# Antibody side chains at the SdhE interface

Target, FAD assembly factor SdhE from Gammaproteobacteria: MDDAILLKKLRWRCRRGMRELDQLFEHYLDHEWAAAPTEEREVFLFLLDCEDDKLWRWFMGYEECPHAHAVPLLDRIRALKA

Starting Fv, with heavy (HC) and light (LC) chains each numbered sequentially: VH: EVQLVQSGAEVKKPGESLKISCKGSGYDSTRLIIGWVRQMPGKGLEWMGIIFIGSSITRYSPSFQGQVTISADKSITTAYLQWSSLKASDTAMYYCARNSVDVPGAGLNLWGQGTLVTVSS VL: DIVMTQTPLSSPVTLGQPASISCRSSQSLEDDDGKTLLSWLQQRPGQPPRLLIYEVSKRFSGVPDRFSGSGAGTDFTLKISRVEAEDVGVYYCMQHEHFPPTFGGGTKVEIK

The two are predicted to dock like this:
Amino acid sequence: MDDAILLKKLRWRCRRGMRELDQLFEHYLDHEWAAAPTEEREVFLFLLDCEDDKLWRWFMGYEECPHAHAVPLLDRIRALKA
Amino acid sequence: EVQLVQSGAEVKKPGESLKISCKGSGYDSTRLIIGWVRQMPGKGLEWMGIIFIGSSITRYSPSFQGQVTISADKSITTAYLQWSSLKASDTAMYYCARNSVDVPGAGLNLWGQGTLVTVSS
Amino acid sequence: DIVMTQTPLSSPVTLGQPASISCRSSQSLEDDDGKTLLSWLQQRPGQPPRLLIYEVSKRFSGVPDRFSGSGAGTDFTLKISRVEAEDVGVYYCMQHEHFPPTFGGGTKVEIK
Repeated sequence: MDDAILLKKLRWRCRRGMRELDQLFEHYLDHEWAAAPTEEREVFLFLLDCEDDKLWRWFMGYEECPHAHAVPLLDRIRALKA
Repeated sequence: EVQLVQSGAEVKKPGESLKISCKGSGYDSTRLIIGWVRQMPGKGLEWMGIIFIGSSITRYSPSFQGQVTISADKSITTAYLQWSSLKASDTAMYYCARNSVDVPGAGLNLWGQGTLVTVSS
Repeated sequence: DIVMTQTPLSSPVTLGQPASISCRSSQSLEDDDGKTLLSWLQQRPGQPPRLLIYEVSKRFSGVPDRFSGSGAGTDFTLKISRVEAEDVGVYYCMQHEHFPPTFGGGTKVEIK
């Protein structure tokens, strides 16, 4: 699949209706996705399918994420650094 | 030890602008989430909003959306709360407090010393 | 917004006696995972608030075991088993289960 087409589809999926989550995920797509390894991209897709309330709790540290493989990516998205 | 250190007390007139600060020391700025809390004289606590220091992403309480601006400078691990035009009703103590991702569920577990803002003509 | 109602507004207590503070939320704070994001804060005179209890009953680091929290649903309680002079201050419950986080109106504990 052409990465440009895939990125457009992913950007559409990032528009979940909660502005703050939309911003966190779209920043990842803008800055990290292109260089991300396949395993990390799969984790990102997994997070996009999670419920907004759960994602917010994990980003805020209200609750520990039960998916250990996703924790490093949550940390990166929260920090949004290069 | 980690600390949140706030800027000093302010005495202002209605209509003036103001920006107060909350500096984290001993922190990794990329993981720091700062909340702002208002306490009006003789009153309780009100949650105003938060900022992720690393990304500068903010979320406001509906009561404060459009009333204040929360911002950050991650290079000095500092969050800011600012008003473009102060009102007498903005007179209050303003606290910053952190959410920690290291102790799940323990939100607002470290507090700054507070910044007293007095707005009077 | 969820309204948090605290009773009593003031709790004068004899040194060494227990104190009990109630907090009621306008909506259930139960979620599907069985966690309830309900915290208790202490604000001593002239000081910023500090966290005592989180997730209803978990004591934060450095908090004496004379402080305990309990409750579920809409009804929560903070207990001080033996009040000491240093416990004077205002106690707030706070929920962050539902956005936005909200605080109770506070309960003043004082020595009589």

All structures here, and every gain, loss or tie in binding, were computed rather than measured.

## HC CDR2 and CDR3

The first variant carried HC p.Arg59Leu. The arginine had rested against target Met18, Glu20 and Trp56, forming a salt bridge with Glu20. Computed binding went down sharply relative to the starting design, which remained the template. The model could not place the variant reliably. Leucine presumably lacked both the reach and the charge suited to this patch.

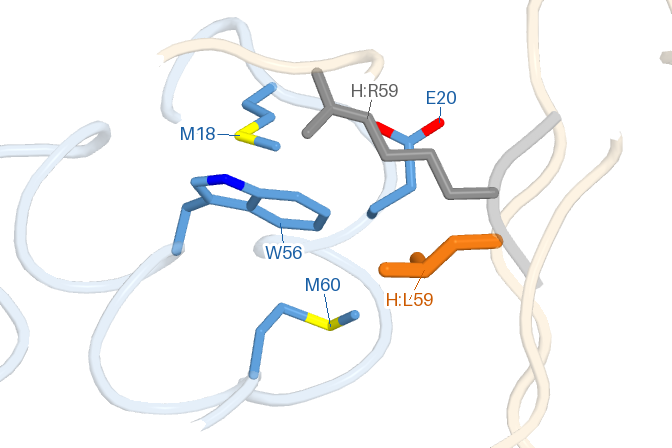
HC p.Arg59Leu near target Met18, Glu20, Trp56 and Met60, with the old side chain gray, the new one orange and target residues blue. Throughout, dashed lines are the polar contacts of just the one model drawn; the text goes by what most predictions agree on, which may be fewer bonds.

HC p.Gly105Arg replaced a glycine whose backbone hydrogen-bonded to the backbones of target Gly61 and Tyr62. The calculation strongly disfavored it and gave no trustworthy binding geometry. Such a close approach between main chains probably left no room for a large side chain.

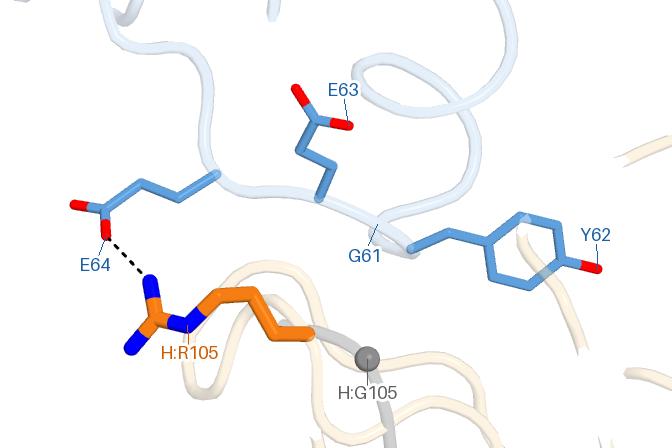
HC p.Gly105Arg beside target Gly61, Tyr62, Glu63 and Glu64.

## LC CDR3

LC p.Glu97Trp replaced a glutamate that formed a salt bridge with target Arg57. Predicted affinity was about the same, and the template was kept. Tryptophan lay against Arg57, while LC Asp31 gained a salt bridge to target Lys54. The new contacts may have offset the lost charge pair.

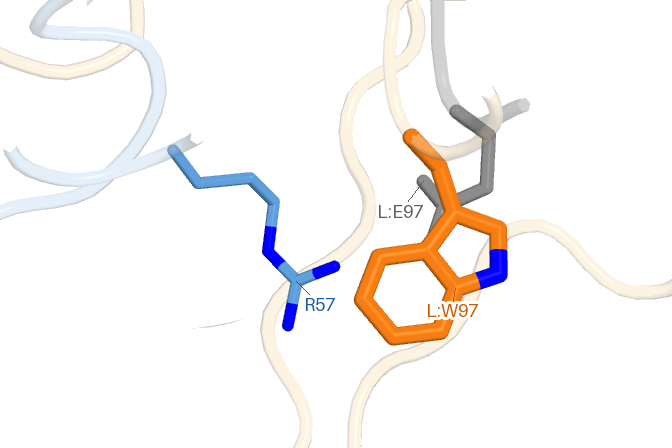
LC p.Glu97Trp beside target Arg57.

## HC CDR2

In HC p.Phe52Ile, the original ring had contacted target Trp56, Phe59, Met60 and Arg78. Predicted affinity increased, and this variant became the template. Isoleucine kept Met60 and Arg78 and traded the two aromatic partners for target Leu24.

Elsewhere, HC Asn99 gained a hydrogen bond to the target Met60 backbone, and LC Asp31 paired with target Lys54. HC Ile50 lost target Trp56, HC Val101 lost target Gly61, and HC Arg59 lost its salt bridge. The smaller, branched side chain may have let the loops settle more comfortably around Met60.

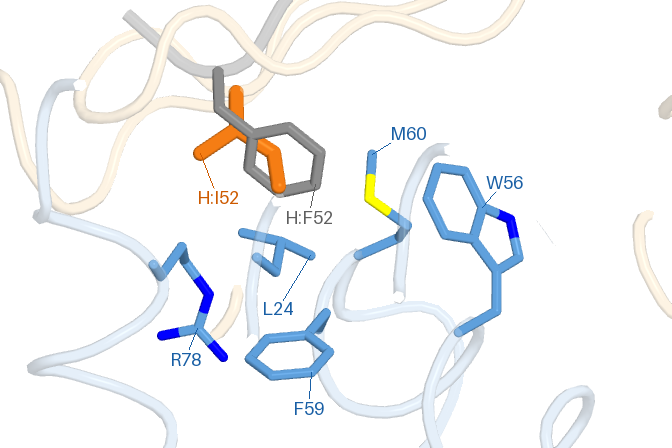
HC p.Phe52Ile among target Leu24, Trp56, Phe59, Met60 and Arg78.

HC p.Ser55Val altered a serine that shared a backbone hydrogen bond with target Arg78. It scored below the template. Valine touched target Leu80, but that bond disappeared, as did one from framework HC Lys74 to the target Ala79 backbone. The extra hydrophobic contact apparently did not repay those losses.

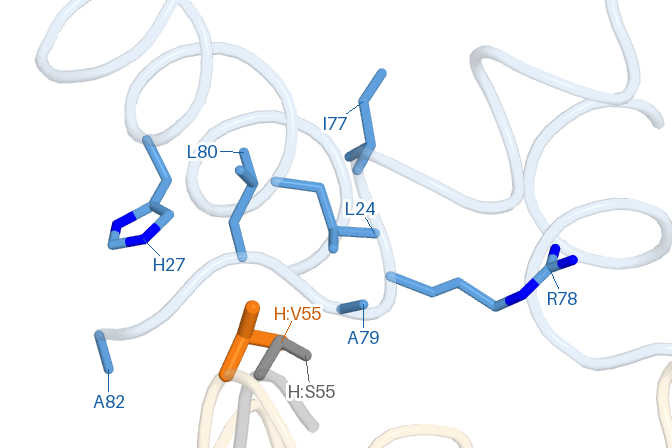
HC p.Ser55Val near target Leu24, His27, Arg78, Ala79 and Leu80.

Next door, HC p.Gly54Lys replaced a glycine that only grazed target Arg78 through Lys81. Computed binding went down. Lysine contacted target Ala79, while HC Thr30 lost its packing there and HC Lys74 lost its hydrogen bond. The added bulk likely displaced them.

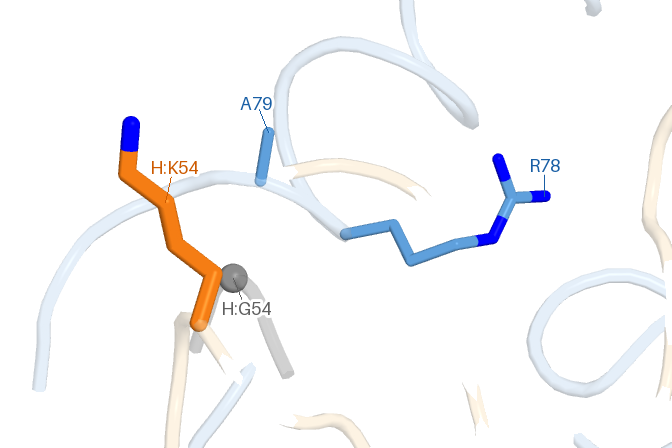
HC p.Gly54Lys beside target Arg78 and Ala79.

## LC CDR3 at target Tyr62

LC p.His96Pro replaced a histidine that leaned on target Tyr62. It scored level with the template and was not carried forward. Proline kept that contact, HC Trp47 gained a hydrogen bond to Tyr62, and HC Gly105 lost its own. Packing also shifted elsewhere, and the gains and losses seemed to cancel.

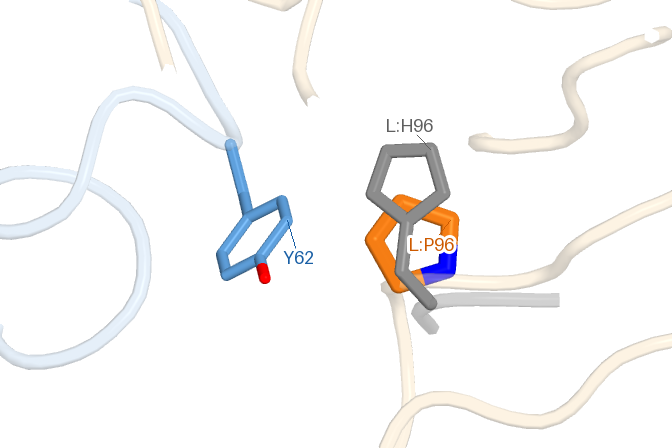
LC p.His96Pro beside target Tyr62.

LC p.His96Arg exchanged the same Tyr62-facing histidine for a longer, charged residue. Predicted affinity decreased. Arginine still touched target Tyr62, so the contacts did not explain the drop, although partly burying a charge could have been costly.

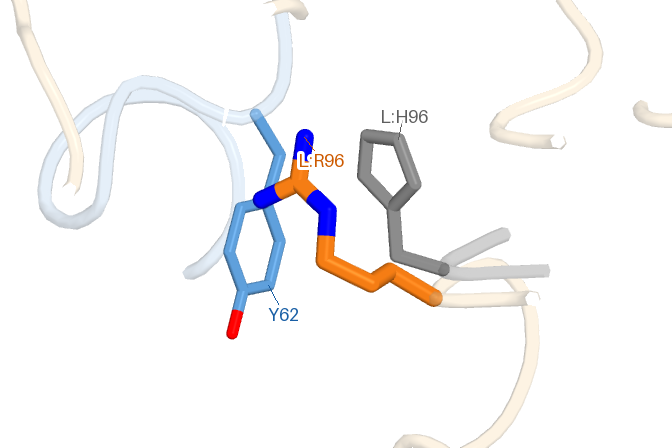
LC p.His96Arg beside target Tyr62.

## Across the HC loops

HC p.Ile57Val removed one carbon from a side chain touching target Glu20, Gln23 and Leu24. The calculation favored it, and it joined HC Ile52 in the template. Valine kept Glu20 and Leu24 but gave up Gln23. HC Ile50 regained target Trp56, and HC Arg59 recovered its salt bridge to Glu20, suggesting that the shorter residue let its neighbors move closer.

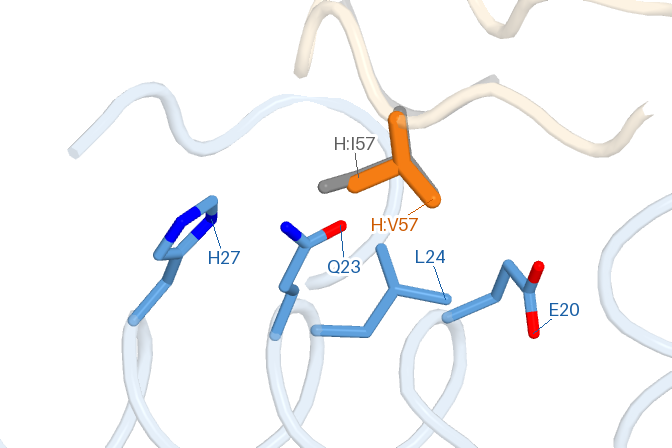
HC p.Ile57Val near target Glu20, Gln23, Leu24 and His27.

HC p.Asn99His replaced an asparagine that hydrogen-bonded to the target Met60 backbone and touched target Tyr62. This variant scored below the template. Histidine retained only the Tyr62 contact, while HC Val101 gained target Gly61 and HC Ile50 lost target Trp56. The ring probably could not reproduce the amide's hydrogen-bond geometry.

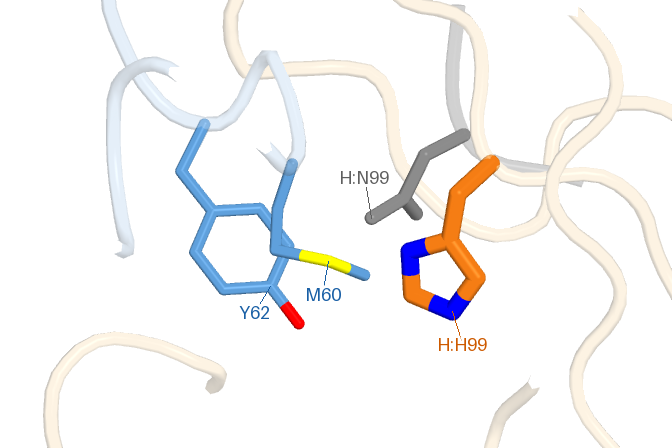
HC p.Asn99His beside target Met60 and Tyr62.

With HC p.Thr30Ser, a threonine resting on target Ala79 lost its methyl group. Computed binding held steady, and the template stood. Serine merely brushed target Arg78 and Ala79, so the original packing was probably worth little.

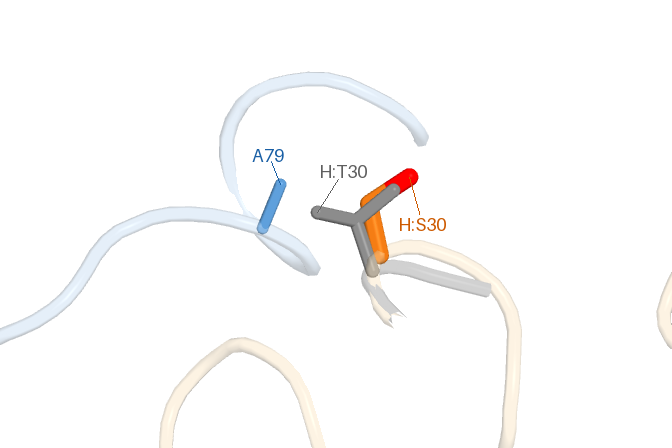
HC p.Thr30Ser beside target Ala79.

## LC CDR1

LC p.Asp33Ser removed a carboxylate that paired with target Lys54 but also sat near the negative charge of target Glu63. The calculation had no clear preference, so aspartate stayed. Serine hardly reached either residue, LC Asp31 also lost its Lys54 bridge, and HC Asn99 gained a hydrogen bond to target Tyr62. That bond and the relieved repulsion may have balanced the lost attraction.

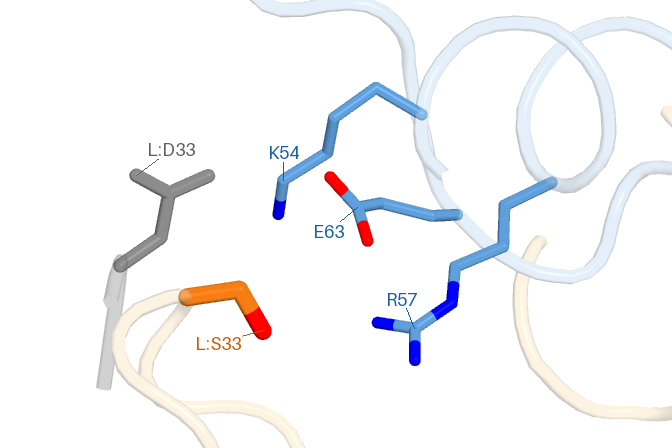
LC p.Asp33Ser near target Lys54, Arg57 and Glu63.

LC p.Lys35Asn changed a lysine in marginal contact with target Glu63. Predicted affinity was essentially unchanged, and the template was retained. Asparagine was just as peripheral, which likely explained the tolerance, even though HC Ile50 lost target Trp56 and HC Arg59 lost its salt bridge.

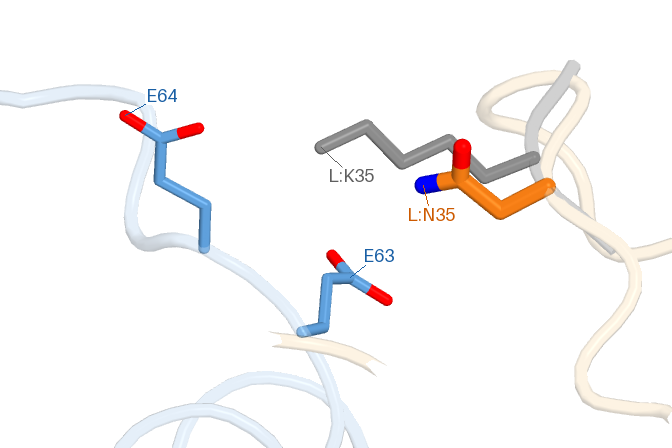
LC p.Lys35Asn near target Glu63 and Glu64.

## The HC CDR2 turn

HC p.Ser55Asp replaced a serine that, in this template, lightly touched target Leu24, His27, Arg78, Leu80 and Lys81. Computed binding went down steeply, with no dependable model of the complex. Despite the basic residues nearby, a carboxylate may have been hard to bury beside leucines and backbone carbonyls. Together with the valine result, this suggested a site suited to a small, neutral, polar residue.

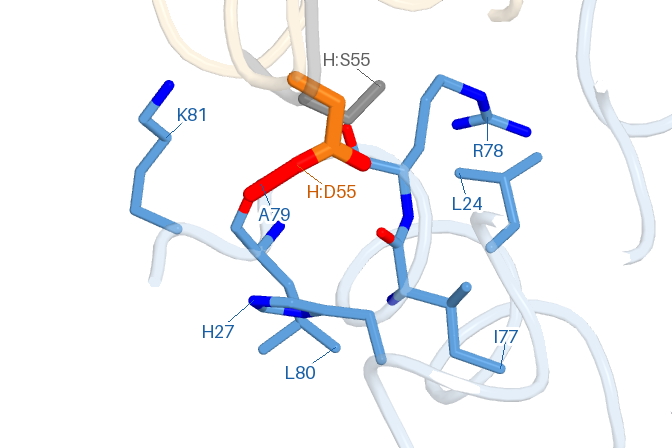
HC p.Ser55Asp among target Leu24, His27, Arg78, Leu80 and Lys81.

## LC CDR3 at target Trp56 and Arg57

LC p.Phe99Tyr added a hydroxyl to a ring that just reached target Trp56. The variant scored about even with the template and was set aside. Tyrosine made no persistent target contact, and HC Ile50 lost Trp56. The position appeared to contribute little directly.

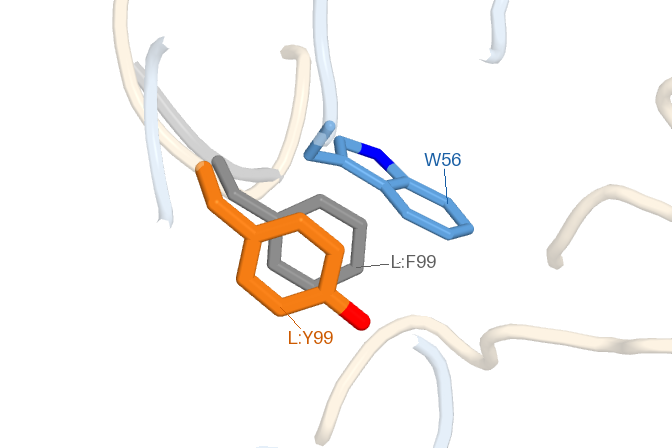
LC p.Phe99Tyr near target Trp56.

LC p.Glu97Leu replaced a glutamate that by then held target Arg57 through a backbone hydrogen bond, without the earlier salt bridge. Computed binding went up, and the replacement entered the template. Leucine preserved the bond and added packing against Arg57, although LC Asp31 lost its bridge to target Lys54 and LC Leu37 lost target Tyr62.

Leucine plausibly suited the arginine's aliphatic stem. Tryptophan had also packed there without a gain, so either side-chain shape or the different template may have mattered.

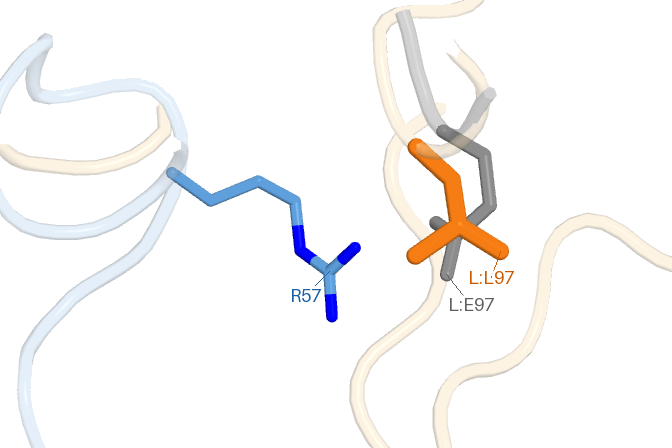
LC p.Glu97Leu beside target Arg57.

## The whole interface

The best design combined HC p.Phe52Ile, HC p.Ile57Val and LC p.Glu97Leu. Its predicted affinity was far above that of the start, and its interface was modelled with confidence.

Its sequence: VH: EVQLVQSGAEVKKPGESLKISCKGSGYDSTRLIIGWVRQMPGKGLEWMGIIIIGSSVTRYSPSFQGQVTISADKSITTAYLQWSSLKASDTAMYYCARNSVDVPGAGLNLWGQGTLVTVSS VL: DIVMTQTPLSSPVTLGQPASISCRSSQSLEDDDGKTLLSWLQQRPGQPPRLLIYEVSKRFSGVPDRFSGSGAGTDFTLKISRVEAEDVGVYYCMQHLHFPPTFGGGTKVEIK

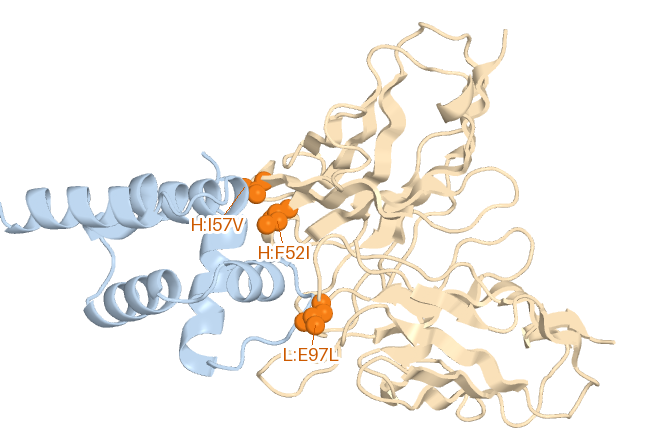
The final complex, with SdhE pale blue, the Fv pale orange and side chains that differ from the start as orange spheres.

Against SdhE, the predictions favored compact aliphatic residues in HC CDR2: Ile52 against target Leu24, Met60 and Arg78, and Val57 against target Glu20 and Leu24. They also favored LC Leu97 along target Arg57. Arginine was strongly preferred to leucine at HC 59, although its salt bridge came and went and was absent from the best design, so its packing on target Met18, Glu20 and Trp56 may have mattered more.

The calculations also favored keeping the small residues that hydrogen-bonded to the target backbone: HC Ser55 at Arg78, HC Asn99 at Met60, and HC Gly105 at Gly61 and Tyr62. HC 30 and LC 33, 35 and 99 each tolerated the one replacement tried. The changes to avoid, by these predictions, were long charged side chains in place of HC Gly54 or Gly105, valine or aspartate at HC 55, histidine at HC 99, and arginine at LC 96.